The target is a type II toxin-antitoxin system HicA family toxin from bacteria, with this sequence: MRRDKLLEKMRNNPRDDWRIADVEKLARRYGFSISRPGGGGSHVTLRHDSGSKLTIPDHRPIRPVYIRRLVKMIDQLEV

The starting antibody Fv, with VH and VL each numbered sequentially, is: VH: EVQLQESGPSLVKPSQTLSLTCSVTGDSITRRLWNWIRKFPGNKLEYMGYIFQDENTYYNPSLESRISITRDTSKNQYYLQLNSVTTEDTATYFCARVTLLQRLDYWGQGTTLTVSS VL: QAVVTQESALTTSPGETVTLTCRSSTGALLDDYFANWVQEKPDHLFTGLIGGADFRLPGVPARFSGSLIGDKAALTITGAQTEDEAIYFCALRYDKVYVFGGGTKLTVL

Structure prediction before any mutation:
Amino acid sequence: MRRDKLLEKMRNNPRDDWRIADVEKLARRYGFSISRPGGGGSHVTLRHDSGSKLTIPDHRPIRPVYIRRLVKMIDQLEV
Amino acid sequence: EVQLQESGPSLVKPSQTLSLTCSVTGDSITRRLWNWIRKFPGNKLEYMGYIFQDENTYYNPSLESRISITRDTSKNQYYLQLNSVTTEDTATYFCARVTLLQRLDYWGQGTTLTVSS
Amino acid sequence: QAVVTQESALTTSPGETVTLTCRSSTGALLDDYFANWVQEKPDHLFTGLIGGADFRLPGVPARFSGSLIGDKAALTITGAQTEDEAIYFCALRYDKVYVFGGGTKLTVL
Repeated sequence: MRRDKLLEKMRNNPRDDWRIADVEKLARRYGFSISRPGGGGSHVTLRHDSGSKLTIPDHRPIRPVYIRRLVKMIDQLEV
Repeated sequence: EVQLQESGPSLVKPSQTLSLTCSVTGDSITRRLWNWIRKFPGNKLEYMGYIFQDENTYYNPSLESRISITRDTSKNQYYLQLNSVTTEDTATYFCARVTLLQRLDYWGQGTTLTVSS
Repeated sequence: QAVVTQESALTTSPGETVTLTCRSSTGALLDDYFANWVQEKPDHLFTGLIGGADFRLPGVPARFSGSLIGDKAALTITGAQTEDEAIYFCALRYDKVYVFGGGTKLTVL
């Protein structure tokens, strides 16, 4: 069942002009908490209640490798 | 079918420690997030915390100094310990499952605990 | 800590469509995506209905649907039945803590 248009867009278009706010929005939907070093650093860390984490450089656009990793992590939560 | 069932005492005296057990069938407690939730008189629900694996626990900050959640995978059970109880801890206590996608799907039947002298 | 507000009571009739709402005092829309709806029937029988704001949990009748409407989570019962008379709680999530609303008592005729 497809449940999230943002997830579908990221899955199909990891090279699009994704911003860190898009990543944060999707991550919160799937149970990730979000932290930044020193309250405003250049990286964002996503942490899931299960212990999984992903650290993403805040660069525009977000590099496709991180978009694909986030999508993969989310897909693995549905198993 | 996943089933959760709470067990433990129905009466505890103030300052004592409450200990409850949740027995799970139909799923392994090594999977998913296993939670405790309580319902006070007057229909107020309070989330208490979860366990995912032994060292991955989370507790509501309002309870953090008094609460411990542990598990025994060989019995497929997880446990609530709440220290230094007062009459304000009188409630019905539920165990509940939350999936890794944050679906709060299965609940136990609840066990009512009264804290009274 | 956020306060989660629900209607205290709603009355409907069999066959009618009714919508229950759930709002956070903070207006934090991202937390609404963790919205869960649970049903309580007599003797503490809690059953999960909706997770992730709009995902119907397995075994839940198709008449139940979840959505986000503006800054609210919503539970819609399309074609209410007498067995739907219950208390419905929403749960929103803040910093790993679920915060429950006060529950909506739904009376079906």

All structures and effects on binding described here come from computed predictions, not laboratory measurements.

The predicted outcome of VH L101Y, in CDR-H3, is essentially no change in engagement of the target. The leucine rests against target Y30 and L77. Tyrosine keeps those contacts, reaches target I74 and E78, and hydrogen bonds to E78 and the I74 backbone as the pose shifts. The extra contacts bring no clear benefit, so the starting sequence remains the working design.

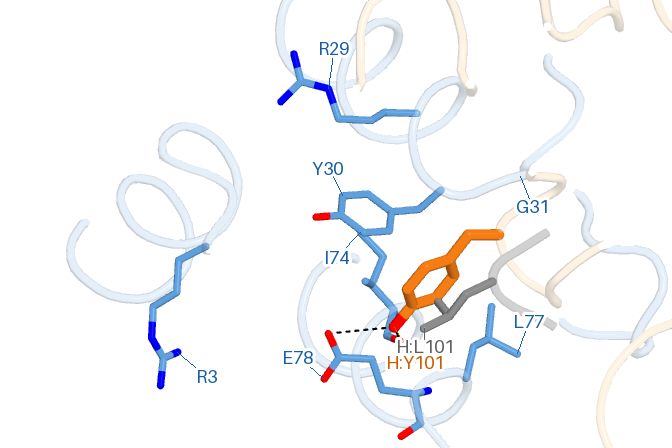
VH L101Y near target Y30, I74, L77 and E78, with the old side chain gray, the new one orange and target residues blue. These views use one predicted model apiece and draw its polar contacts as dashes; the description keeps to bonds found in a majority of the models.

With VL A53P applied in CDR-L2, predicted binding is enhanced. Alanine has no lasting contact, whereas proline sits against target D4, R29 and Y30. The pose shifts, rearranging contacts around target D49, which gains a salt bridge to VL K96. The ring may both fill space and stiffen the loop. This candidate becomes the working design.

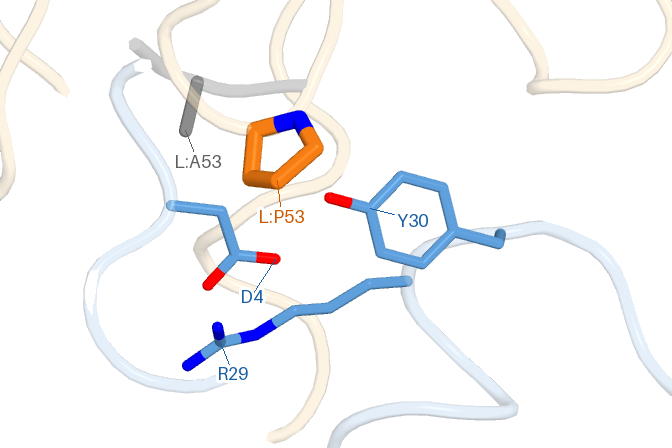
VL A53P beside target D4, R29 and Y30, with the old binder laid onto the new pose.

Once VH L101Y and the CDR-L1 mutation VL F34P are both in the sequence, affinity is expected to be higher. The tyrosine again adds contact with target I74 and a hydrogen bond to its backbone. VL F34 lies against target R28 and R29, while the smaller proline only grazes R28. Elsewhere, VH R32 gains a salt bridge to target E78. Since F34P is not tried alone, neither mutation can claim the credit, and both are carried forward.

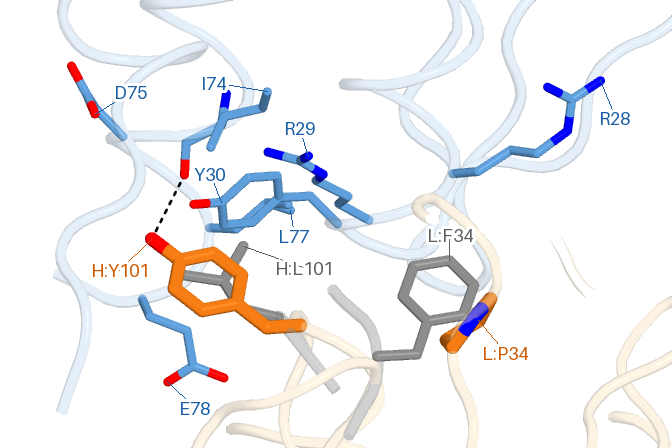
VH L101Y and VL F34P among target R28, R29, Y30, I74, L77 and E78.

The computed outcome of VL R93K, in CDR-L3, is no real change. Both side chains form a salt bridge with target D49, suggesting that positive charge matters more here than its exact shape. The working design keeps arginine.

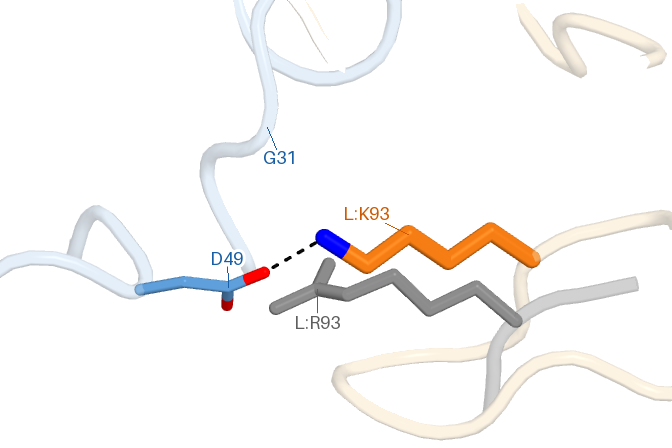
VL R93K near target G31 and D49.

With VH F52Y applied in CDR-H2, binding is predicted to be maintained. Either ring leans on target S50, and the added hydroxyl finds no partner. VH L33 and Y50 lose contact with target D49 at no apparent cost. The mutation is not kept.

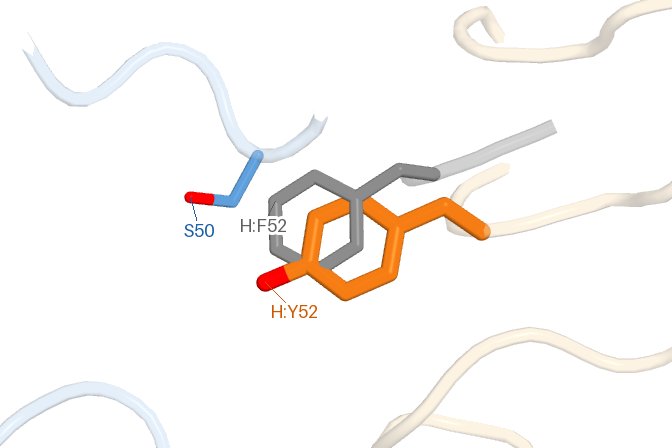
VH F52Y next to target S50.

Once VH R103N is in CDR-H3, expected affinity is much lower. Arginine only brushes target Y30, and asparagine has no stable contact, a difference too small to explain the drop. VH L33, Y50 and N56 also lose contacts with the target's D49–S50 loop, so the arginine may support the interface indirectly. It stays.

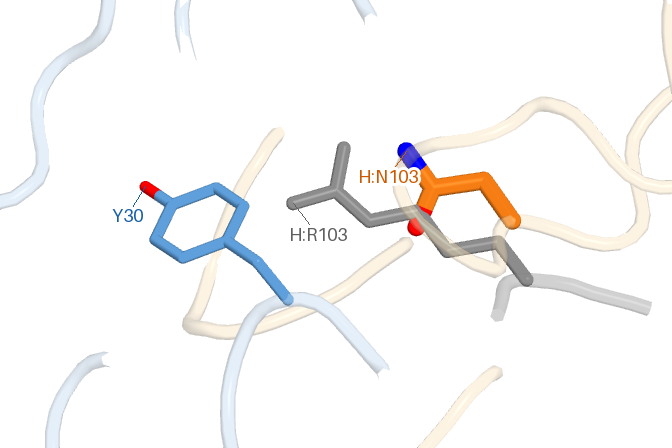
VH R103N near target Y30.

The modelled outcome of VL P34G is a large loss. The proline's light touch on target R28 disappears, the pose shifts, and the salt bridge from VH R32 to target E78 breaks. Glycine allows far more backbone motion, so proline probably helps hold CDR-L1 in shape. The working design is unchanged.

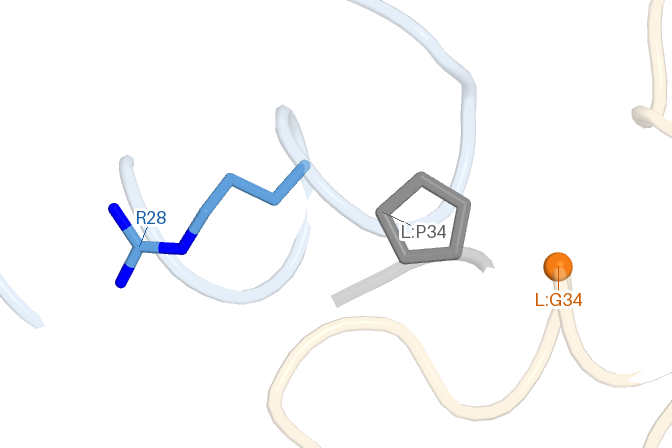
VL P34G near target R28.

With VL D54E applied in CDR-L2, predicted binding holds about level. Aspartate forms a salt bridge with target R2, which the longer glutamate fails to keep despite having the same charge. That pairing seems to contribute little. Aspartate is retained.

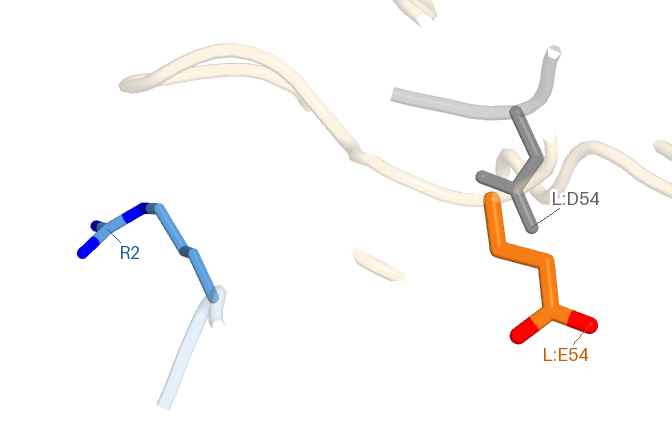
VL D54E near target R2.

Once VH L100P in CDR-H3 and VL K96F in CDR-L3 are introduced together, affinity is predicted to be far lower. VH L100 nestles among target H48, S50, L77 and E78, and its backbone hydrogen bonds to H48 and E78. VL K96 touches target D49. Proline lacks a backbone NH and phenylalanine removes a charge beside an acid, so either could do harm. The candidate cannot be placed reliably on the target and is dropped.

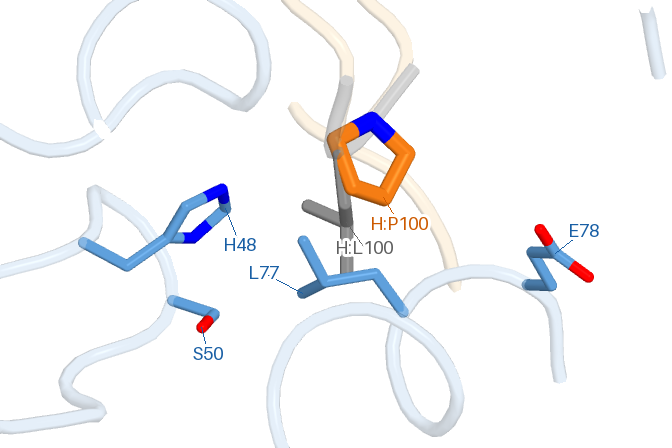
VH L100P with target H48, S50, L77 and E78.

The predicted outcome of VH L100V alone is a large loss, again without a trustworthy pose. Valine is hydrophobic too, but it is shorter and branches next to the backbone. It may miss leucine's fit against target H48 and L77, or disturb the backbone hydrogen bonds. Leucine stays.

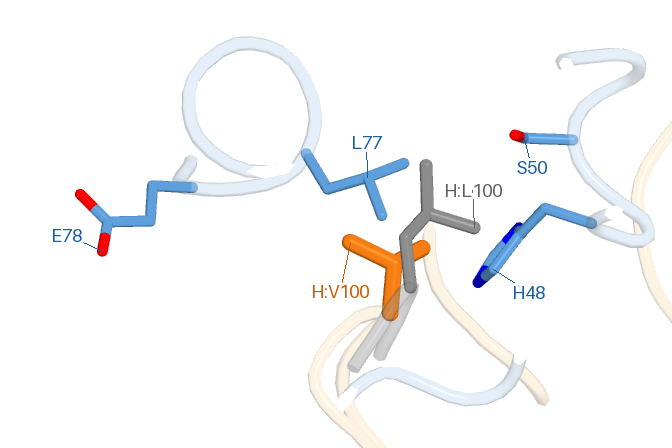
VH L100V with target H48, S50, L77 and E78.

With VH R32W in CDR-H1 and VL D32N in CDR-L1 applied, modelled binding is sharply reduced. The original residues form salt bridges, VH R32 with target E78 and VL D32 with target R28, and both replacements are uncharged. No dependable pose emerges, and the blame cannot be divided. Neither mutation is kept.

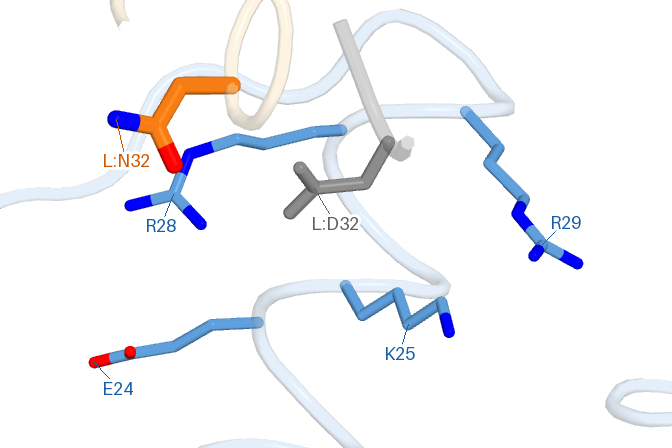
VL D32N near target K25, R28 and R29, with the variant laid onto the earlier design's pose.

Once VH T99Y is in CDR-H3, expected affinity is lower. Both threonine and tyrosine merely skim target E78, but the pose shifts and VH R32 loses its salt bridge to that residue. The bulky ring may be displacing its neighbours without adding a useful contact. The working design keeps threonine.

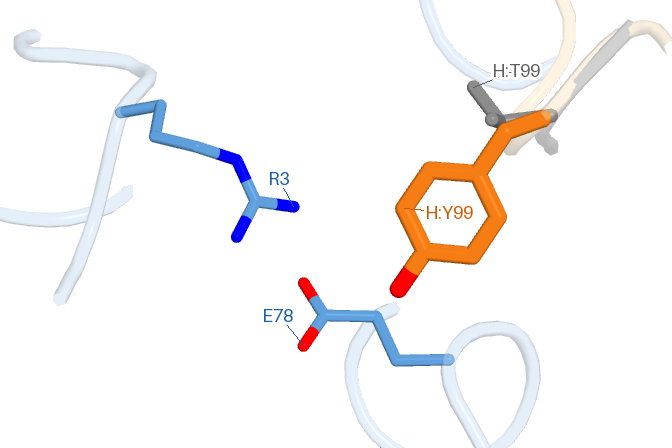
VH T99Y near target R3 and E78, with the old binder laid onto the new pose.

The computed outcome of VL D32G is an improvement. Aspartate lies against target K25 and R28 and pairs with the charge of R28. Glycine gives this up and instead makes a backbone-to-backbone hydrogen bond with target R29. Neighbouring VL D31 trades its salt bridge to K25 for a hydrogen bond from its backbone to R28. Removing the side chain plausibly lets the loop settle closer to the target helix. This becomes the working design.

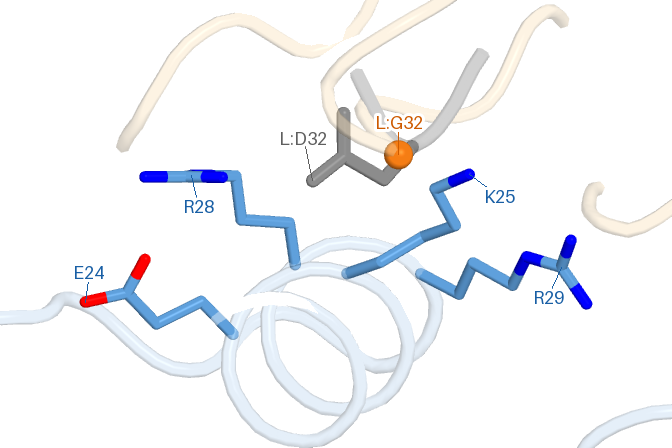
VL D32G beside target K25, R28 and R29.

With VH N56T in CDR-H2 and VH L100I applied, predicted binding is greatly reduced. VH N56 hydrogen bonds to the backbone of target D49, and VH L100 holds its site by target H48 and L77, but the candidate's placement is too uncertain to show what replaces these contacts. Isoleucine branches early like valine, which makes it a suspect, though N56T may contribute. Both are discarded.

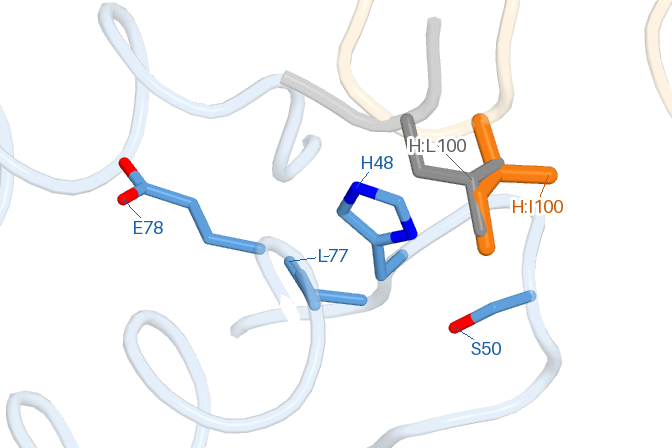
VH L100I with target H48, S50, L77 and E78.

Once VL D31S is in CDR-L1, affinity is expected to be about the same. Serine, like aspartate, touches target R28 and hydrogen bonds to it through the backbone, which needs no side-chain charge. The working design keeps aspartate.

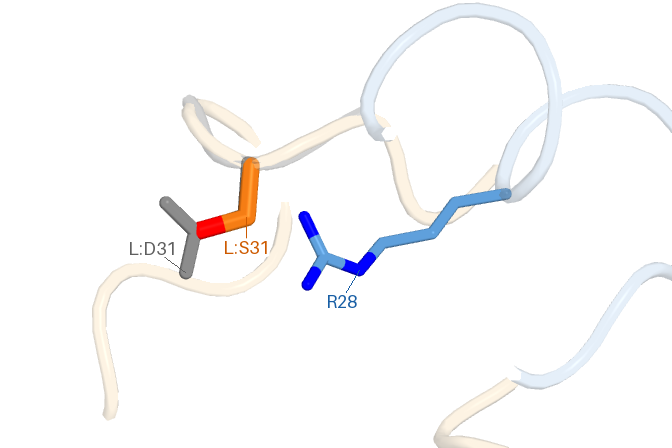
VL D31S next to target R28.

The predicted outcome of VH Q102Y, in CDR-H3, is an improvement. Glutamine contacts target Y30 and G31. Tyrosine keeps both and extends to target H48 and D49, hydrogen bonding to each and to the D49 backbone. A broad ring with a polar tip seems well suited to spanning these patches. In CDR-L1, VL D31 regains its salt bridge to target K25, and VL L30 meets target R28 as VL Y33 leaves it. The mutation joins the working design.

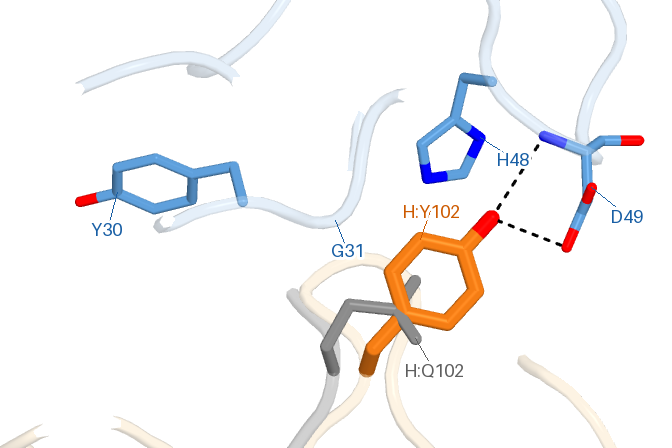
VH Q102Y with target Y30, G31, H48 and D49.

With VL L30T applied in CDR-L1, modelled binding is reduced. Leucine rests on target R28, which the shorter, more polar threonine no longer reaches. VL D31 loses its backbone hydrogen bond to R28, and VH Y102 loses some of its hold on target D49. Leucine may therefore steady more than its own contact, and it stays.

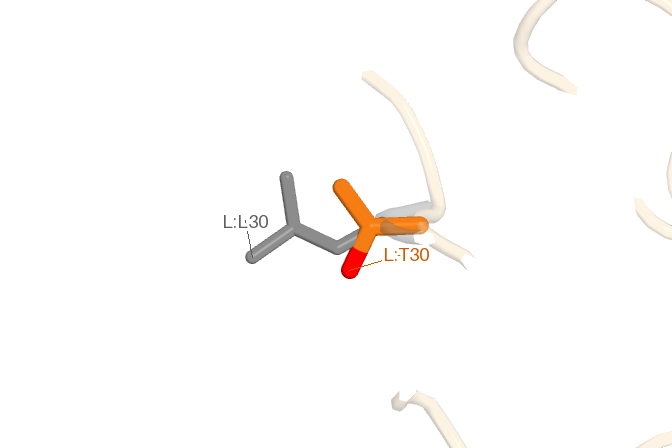
VL L30T, with the old binder laid onto the new pose and no target residue close enough to be drawn.

The best design carries VH L101Y and Q102Y with VL D32G, F34P and A53P. It has a confidently modelled interface and is predicted to bind far better than the start: VH: EVQLQESGPSLVKPSQTLSLTCSVTGDSITRRLWNWIRKFPGNKLEYMGYIFQDENTYYNPSLESRISITRDTSKNQYYLQLNSVTTEDTATYFCARVTLYYRLDYWGQGTTLTVSS VL: QAVVTQESALTTSPGETVTLTCRSSTGALLDGYPANWVQEKPDHLFTGLIGGPDFRLPGVPARFSGSLIGDKAALTITGAQTEDEAIYFCALRYDKVYVFGGGTKLTVL

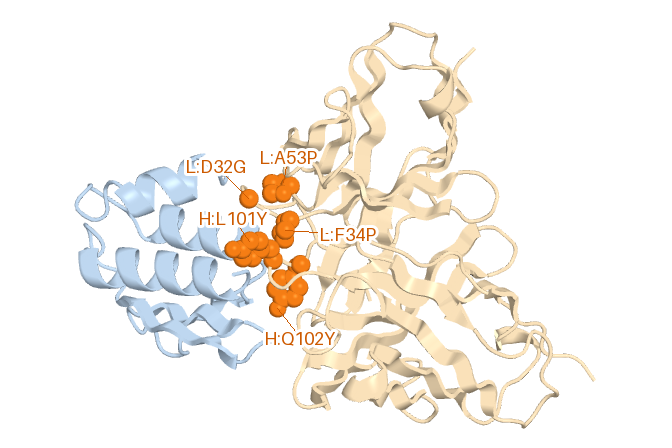
The whole final complex, with the target pale blue, the binder pale orange and side chains that differ from the start as orange spheres.

For this target, the predictions favor an interface centred on CDR-H3. They call for leucine at VH 100, against target H48, L77 and E78, and tyrosine at VH 102, reaching from target Y30 to D49. Tyrosine at VH 101 covers target I74 and L77, though it shows no gain alone. Positive side chains meet the target's acids, VH R32 at E78 and VL R93 and K96 at D49, with lysine also serving at VL 93.

Along the target helix bearing K25, R28 and R29, shape appears to count for more than charge. The favored residues are leucine at VL 30, glycine at VL 32 and proline at VL 34 and 53, while the aspartates at VL 31 and 54 tolerate the replacements tried. The changes to avoid are replacing VH L100, even with valine, adding a large ring at VH 99, and putting threonine at VL 30, glycine at VL 34 or asparagine at VH 103. Residues that hardly touch the target can still matter greatly to predicted binding.